A binder for this site has to solve two chemical problems at once. The target, an immunity protein 40 domain-containing protein from Selenomonas, presents strands and loops where aromatic and aliphatic side chains lie among acidic ones. Covering the greasy groups is favorable, but any polar group covered with them needs a partner to replace the water it loses. All structures and binding outcomes here are computed, not measured.

The target sequence is: MDSKAIVPMEMLEKSISLKSIGFNELAWYGKDAIKAIEYLSNNGTLILGGDVYIISEQRIKLTYDSWYYIPTENRTHQENIDAAKEKAISYIQHFIRKNGNDYLYSIIF

The starting design, a 93-residue minibinder, is: MKSEEEKEEFREKYEELIELKKKIIELIKSKSSSTTKEAIKIARDFLQVWEDAFGFAYEGGSEEALLKLHKLHRGVLSILGEIYQEKFKEEEQ

The predicted pose of the binder on its target:
């Protein structure tokens, strides 16, 4: 659950803590969020969703944009991991194309 | 009048979401396979209702409603994460 427990130090160093808005979790800018998703998925983590934030006036704010993936019983565990990864990456890539590179993404697993 | 009706529809869905989350939490306390499967099924129902409620809150422009929905959503996803992490750990043995 806690991203700090299962991502490498290099990813932690690029993260931004959401504690200032009351959440015990991390967020990343888009390219780094995609790398975190790839790392987690390649290491067997099922990614259930994520939320989008922006820094405005030196404060982190929710945008209320999000995605989620719920595993299905007609897929194997690995197939669900792969589908979840693709949904998360596609969401972030689409969001970047539409809105630019200034957004942060949390990852829920 | 339609605005008031839309506010009541949001309230009804929000109360349904709270009850569904409570049911999920109660079901996972037993830690049995059958009640865990039921909790996952109810979590899917939760997410469907959540998407509808989100639409009402977004169109209404209510930051308070959006934040309430965000917290509920994260809570249910967190519970699912714990369920799947436990299942994955057992399969590795």
């Amino acid at each position: 659950m806690d991203s700090k427990a299962i991502v490498p130090m290099e990813m932690l160093e690029k993260s931004i803590s959401l504690k200032s808005i009351g959440f015990n979790e991390l967020a990343w800018y888009g390219k780094d969020a995609i790398k975190a998703i790839e790392y987690l998925s390649n290491n067997g983590t099922l990614i259930l969703g994520g939320d989008v934030y922006i820094i405005s006036e030196q404060r982190i704010k929710l945008t209320y944009d999000s995605w989620y993936y719920i595993p299905t019983e007609n897929r194997t565990h690995q197939e669900n991991i792969d589908a979840a990864k693709e949904k998360a990456i596609s969401y972030i890539q689409h969001f970047i194309r539409k809105n630019g590179n200034d957004y942060l993404y949390s990852i829920i697993f | 009048m339609k605005s008031e009706e839309e506010k009541e529809e949001f309230r009804e869905k929000y109360e349904e979401l709270i009850e569904l989350k409570k049911k999920i939490i109660e079901l996972i306390k037993s830690k049995s396979s059958s009640t865990t499967k039921e909790a996952i099924k109810i979590a899917r129902d939760f997410l469907q209702v959540w998407e509808d409620a989100f639409g009402f809150a977004y169109e209404g422009g209510s930051e308070e409603a959006l934040l309430k929905l965000h917290k509920l959503h994260r809570g249910v996803l967190s519970i699912l994460g714990e369920i799947y992490q436990e299942k994955f750990k057992e399969e590795e043995q």

This is the initial working design, and it meets the target through its second and third helices. Each trial edits one binder residue and is compared with the working design.

The first trial changes Gly81 to Met, in the third helix. The variant is predicted to be a far weaker binder, with no reliable placement on the target. The glycine only grazes the target's Leu48 and Phe109. Those greasy neighbors might suit methionine, but the helix probably passes too close to leave room for it.

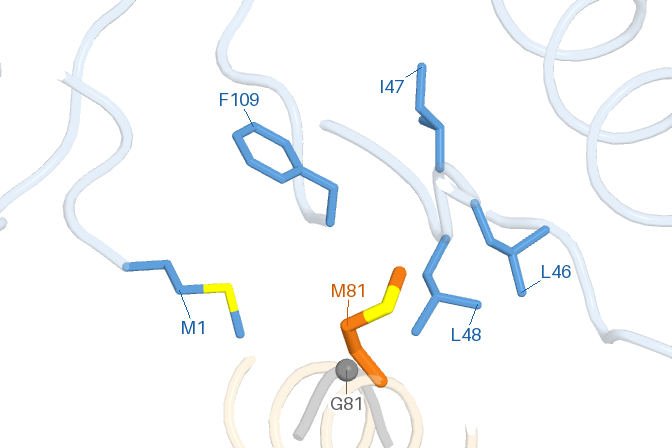
Gly81 to Met near the target's Leu46, Leu48 and Phe109, with the old residue in gray, the new in orange and target residues in blue. These views use one predicted model apiece and draw its polar contacts as dashes; some don't hold up in repeat predictions, and the text doesn't count them.

With His70 to Phe, also in the third helix, the predicted interaction suffers. The histidine lies against the target's Phe23, Asp51, Leu62 and Tyr64. Phenylalanine keeps these neighbors and adds Tyr53. Elsewhere, the binder's Tyr84 gains a hydrogen bond to the target's His77, while the binder's His73 loses the target's Tyr68. A plausible cost is that a nonpolar ring now sits beside the Asp51 carboxylate.

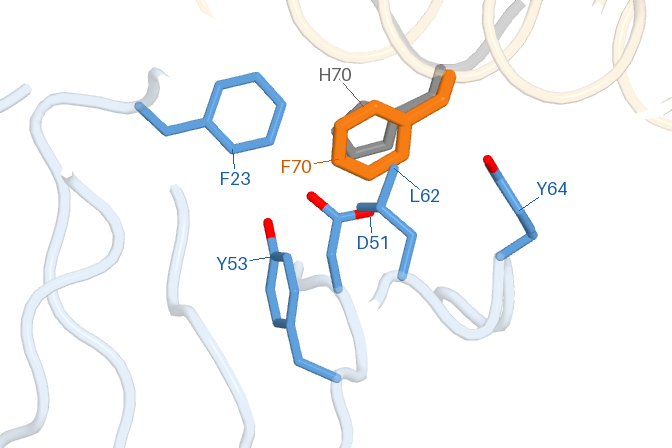
His70 to Phe among the target's Phe23, Asp51, Tyr53, Leu62 and Tyr64.

Glu91 to Gln, near the binder's C terminus, can be thought of as a neutral edit for predicted binding. Acid and amide alike only brush the target's His77, so the charge appears to matter little.

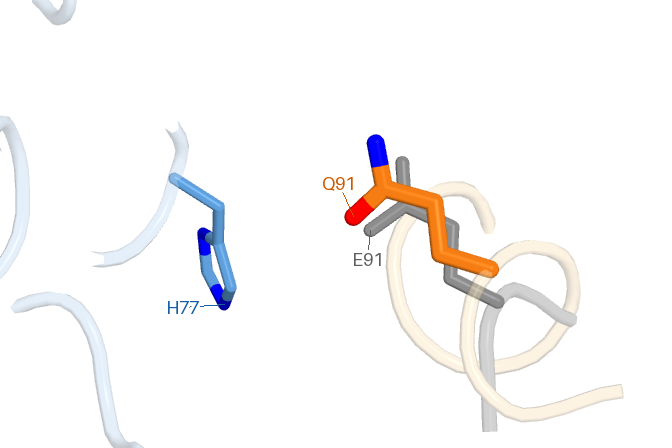
Glu91 to Gln near the target's His77.

Arg44 to Tyr, in the second helix, gives a much weaker binder in the prediction, and its position on the target is uncertain. Arginine rests along the target's Ile70 and hydrogen-bonds to the backbone of Pro71. A rigid ring probably cannot reproduce this pairing of a flexible stem with a donor tip.

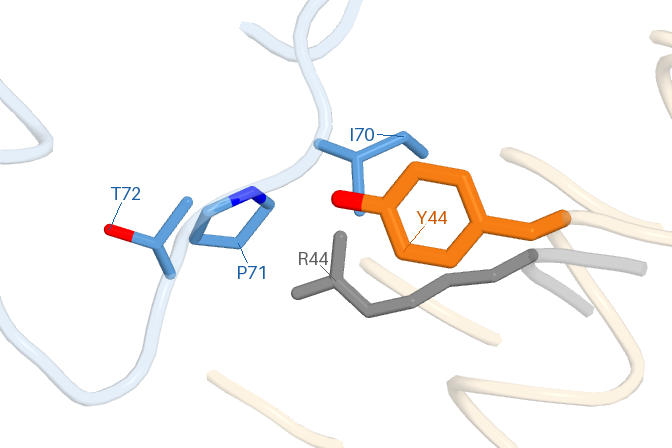
Arg44 to Tyr beside the target's Ile70, Pro71 and Thr72.

When the third helix takes the edit Leu66 to Ile, the modelled interaction suffers badly, and no dependable complex emerges. Leucine sits against the target's Tyr64. Its isomer is just as greasy but branches closer to the backbone, which may spoil the fit or strain the helix.

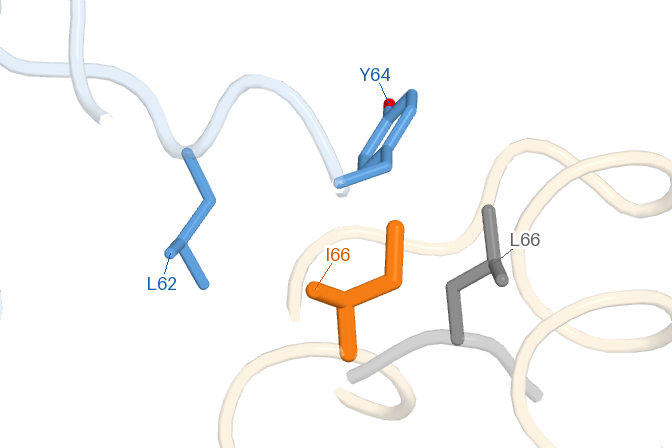
Leu66 to Ile near the target's Leu62 and Tyr64.

Arg74 to Pro is a severe downgrade to predicted binding, leaving the docking in doubt. Arginine forms a salt bridge with the target's Glu25. Proline has no charge to offer and lacks the amide hydrogen that the third helix needs, so both the lost bridge and a distorted backbone could contribute.

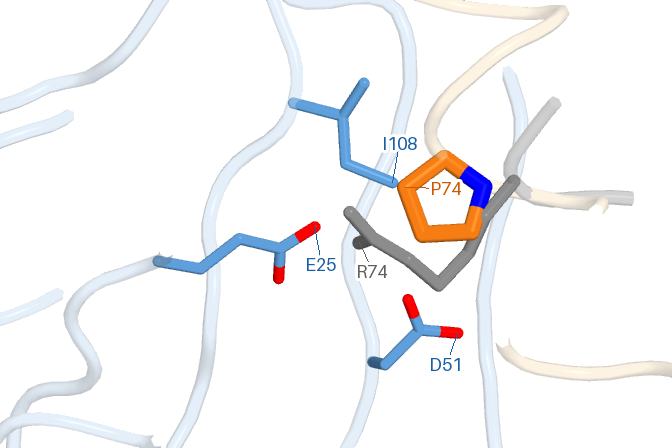
Arg74 to Pro near the target's Glu25, Asp51 and Ile108.

The Gly81 to Leu variant is computed to bind far more weakly than the working design, without a trustworthy bound arrangement. As with methionine, crowding is the likely cause where glycine skims the target's Leu48 and Phe109.

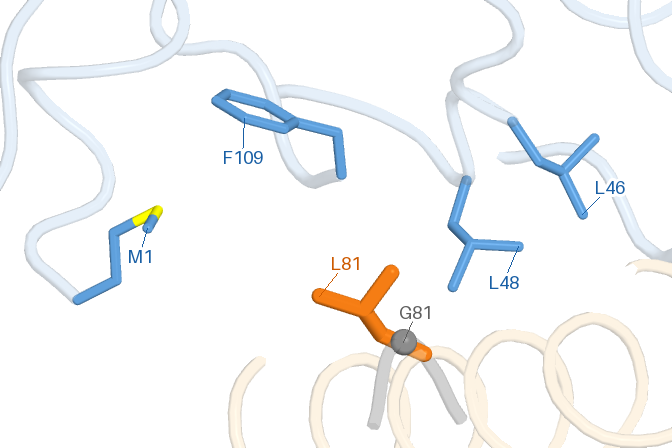
Gly81 to Leu near the target's Met1, Leu46, Leu48 and Phe109.

With Glu63 to Gln, in the third helix, the predicted interaction suffers greatly and the binder cannot be placed with confidence. Glutamate lies against the target's Tyr64 and hydrogen-bonds to it. Glutamine has nearly the same shape but is a weaker acceptor, which suggests that the charged carboxylate matters.

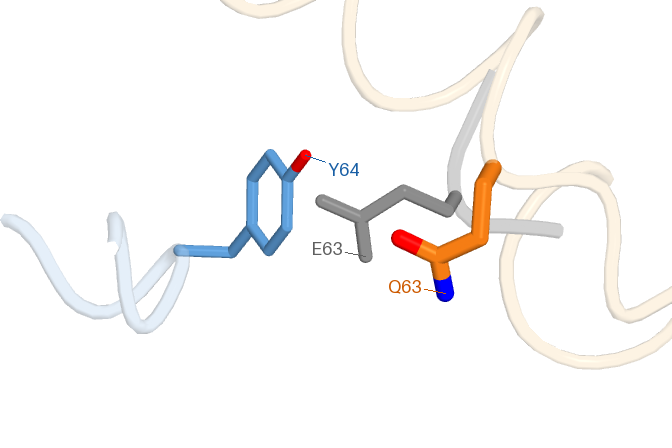
Glu63 to Gln beside the target's Tyr64.

Glu91 to His is another roughly neutral edit for modelled binding. The faint contact with the target's His77 disappears and nothing lasting replaces it, as befits a position at the edge of the interface.

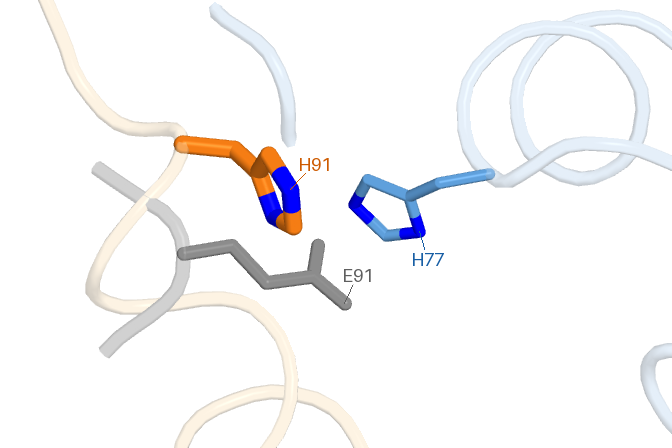
Glu91 to His near the target's His77.

Phe54 to Val, in the second helix, yields a weaker predicted binder. Phenylalanine leans on the target's Tyr64, whereas valine makes no lasting contact with the target, presumably because it is too short. The binder's Glu63 also loses its close fit against that tyrosine.

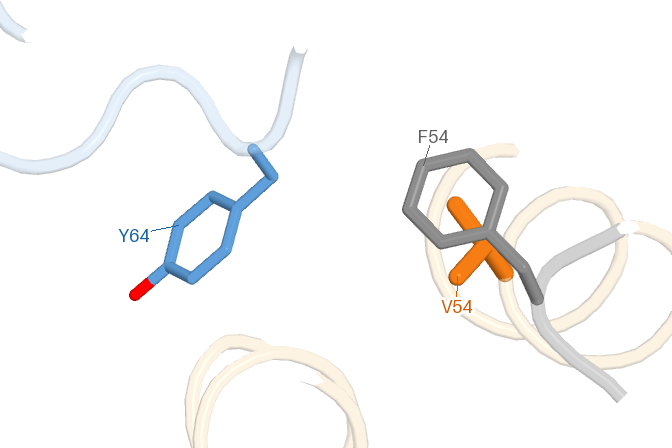
Phe54 to Val near the target's Tyr64.

Under the edit Glu63 to Ile, the computed interaction suffers heavily, and the bound geometry is unresolved. Isoleucine's side chain cannot hydrogen-bond to the target's Tyr64 at all. Together with the glutamine result, this suggests that neither a greasy group nor a neutral polar one substitutes for the carboxylate.

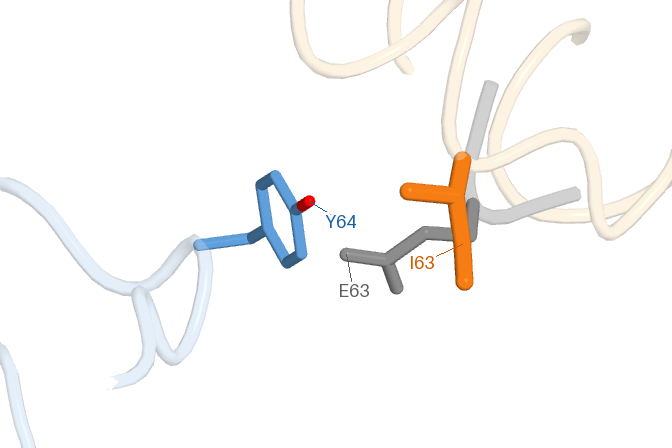
Glu63 to Ile beside the target's Tyr64.

Arg44 to Ser is a downgrade to predicted binding, though a milder one than tyrosine. Serine just reaches the target's Ile70 and loses the hydrogen bond to the Pro71 backbone. The binder's Lys37 picks up contact with the target's Glu73, while the binder's His73 leaves the target's Tyr68. Both substitutions point to a need for arginine's reach and flexibility.

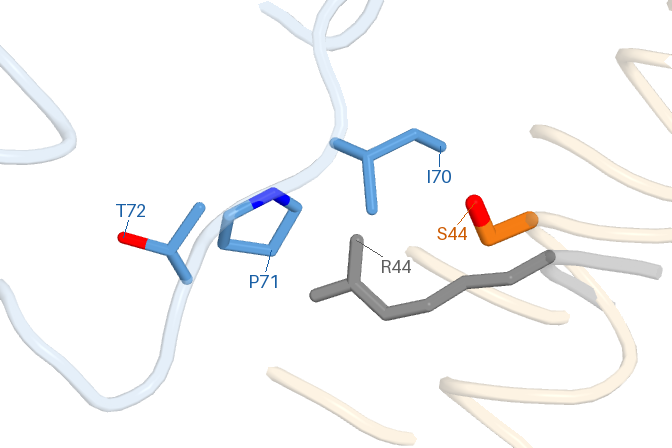
Arg44 to Ser beside the target's Ile70, Pro71 and Thr72.

The Ser78 to Ala variant is predicted to be neither appreciably stronger nor weaker. Neither side chain holds a contact with the target from this spot on the third helix, so the hydroxyl seems dispensable.

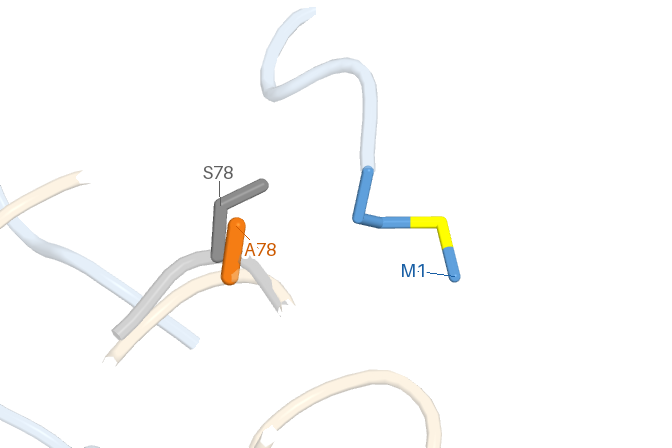
Ser78 to Ala, shown with the target's Met1.

With Gly81 to Tyr, the modelled interaction suffers severely, and no credible docking is found. Flexible, branched and aromatic replacements have now fared alike, supporting the inference that there is little space beside the target's Leu48 and Phe109. None of the edits so far is carried forward.

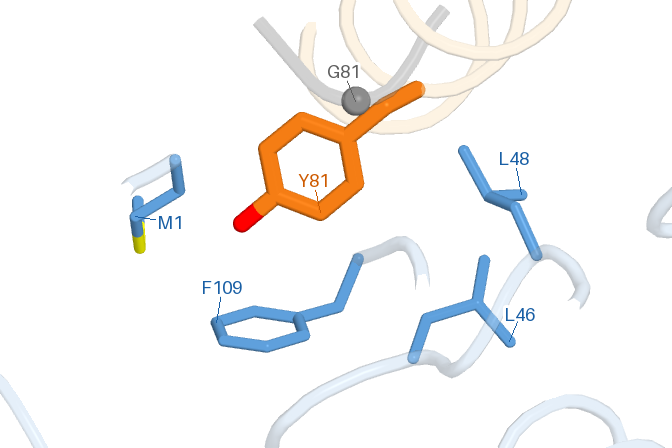
Gly81 to Tyr near the target's Met1, Leu46, Leu48 and Phe109.

Phe54 to His is a large upgrade to predicted binding. Where phenylalanine simply leans on the target's Tyr64, histidine hydrogen-bonds to that residue's backbone. The binder's Tyr58 also engages, lying against the target's Tyr64 and Asp65 and hydrogen-bonding to the latter. Valine apparently falls short and phenylalanine reaches without bonding, while histidine supplies both reach and a polar partner. This variant becomes the working design.

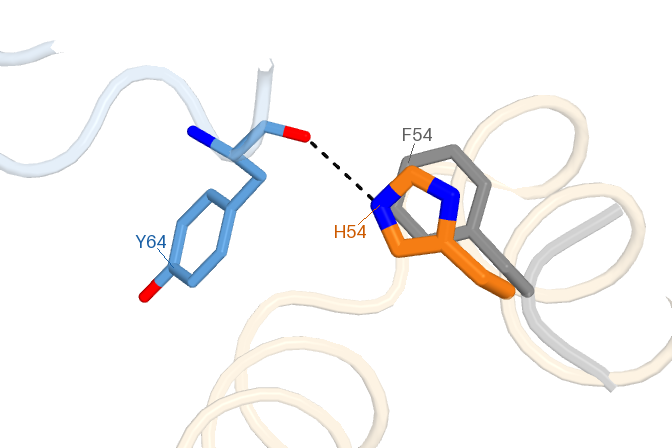
Phe54 to His beside the target's Tyr64.

The His73 to Arg variant, built on that design, is the stronger binder in the prediction. From the third helix, histidine rests on the target's Tyr68. Arginine instead forms a salt bridge with the target's Asp51 and hydrogen-bonds to the backbone of Gly50 and Trp67. Its long, positive side chain, rich in donors, seems well matched to these acceptors. The binder's His70 also gains a hydrogen bond to Asp51, and its Arg44 gains one to the target's Ile70 backbone, although its Tyr58 no longer nestles against Asp65. The edit joins the working design.

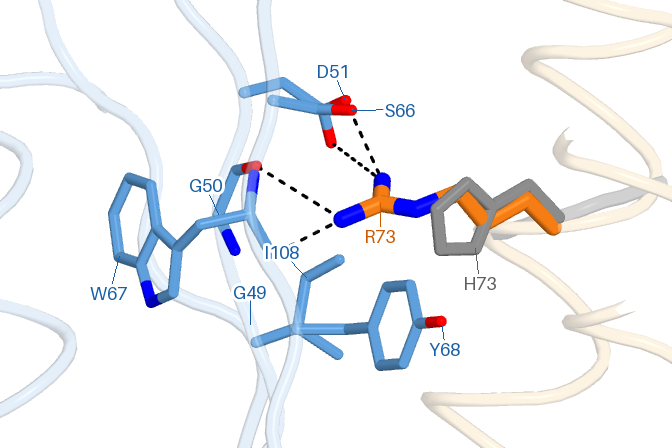
His73 to Arg among the target's Gly50, Asp51, Trp67 and Tyr68.

With Ile40 to Phe, in the second helix, the predicted interaction benefits. Isoleucine hardly meets the target's Ile70 and Pro71, whereas the larger ring settles against both. Covering this nonpolar loop surface apparently outweighs the losses: the binder's Tyr58 gives up its hydrogen bond to the target's Asp65, and the binder's Leu77 parts from the target's Tyr68. The edit is kept.

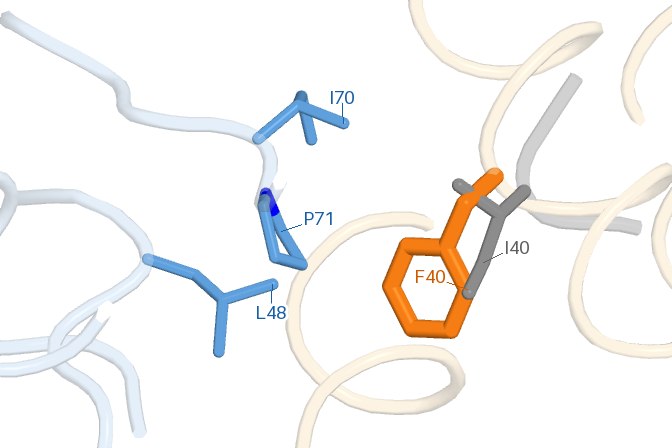
Ile40 to Phe near the target's Leu48, Ile70 and Pro71.

The best design overall therefore combines Phe54 to His, His73 to Arg and Ile40 to Phe. It is predicted to bind far better than the start, and its interface is modelled with confidence.

Its sequence is: MKSEEEKEEFREKYEELIELKKKIIELIKSKSSSTTKEAFKIARDFLQVWEDAHGFAYEGGSEEALLKLHKLRRGVLSILGEIYQEKFKEEEQ

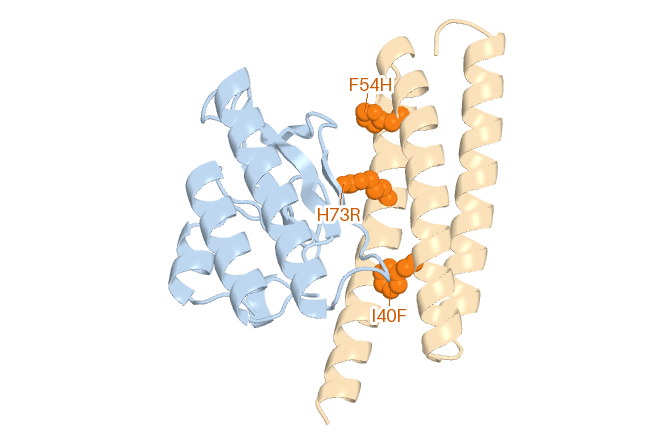
The whole final complex, with the target in pale blue, the binder in pale orange and the side chains that differ from the start as orange spheres.

For this target, the predictions favor nonpolar cover combined with precisely placed polar groups. Around the target's Tyr64, they favor a binder with a hydrogen-bonding ring at 54, a carboxylate at 63 and leucine at 66. Facing the target's Asp51 and Glu25, they favor histidine at binder position 70 and arginine at 73, with the salt-bridging Arg74 retained. Along the target's Ile70 and Pro71, they favor an aromatic ring at binder position 40 and a long, flexible donor at 44. The binder's Leu47, Glu51, Leu77, Tyr84 and Phe88 also contribute contacts, though no trial tests them, while positions 78 and 91 tolerate the edits tried.

The predictions disfavor bulk at binder position 81, proline at 74, a nonpolar ring at 70, loss of the charge at 63, the beta-branched residues tried at 54 and 66, and a short or aromatic replacement at 44. Even a conservative-looking edit can be costly where a side chain's exact shape or charge meets the target.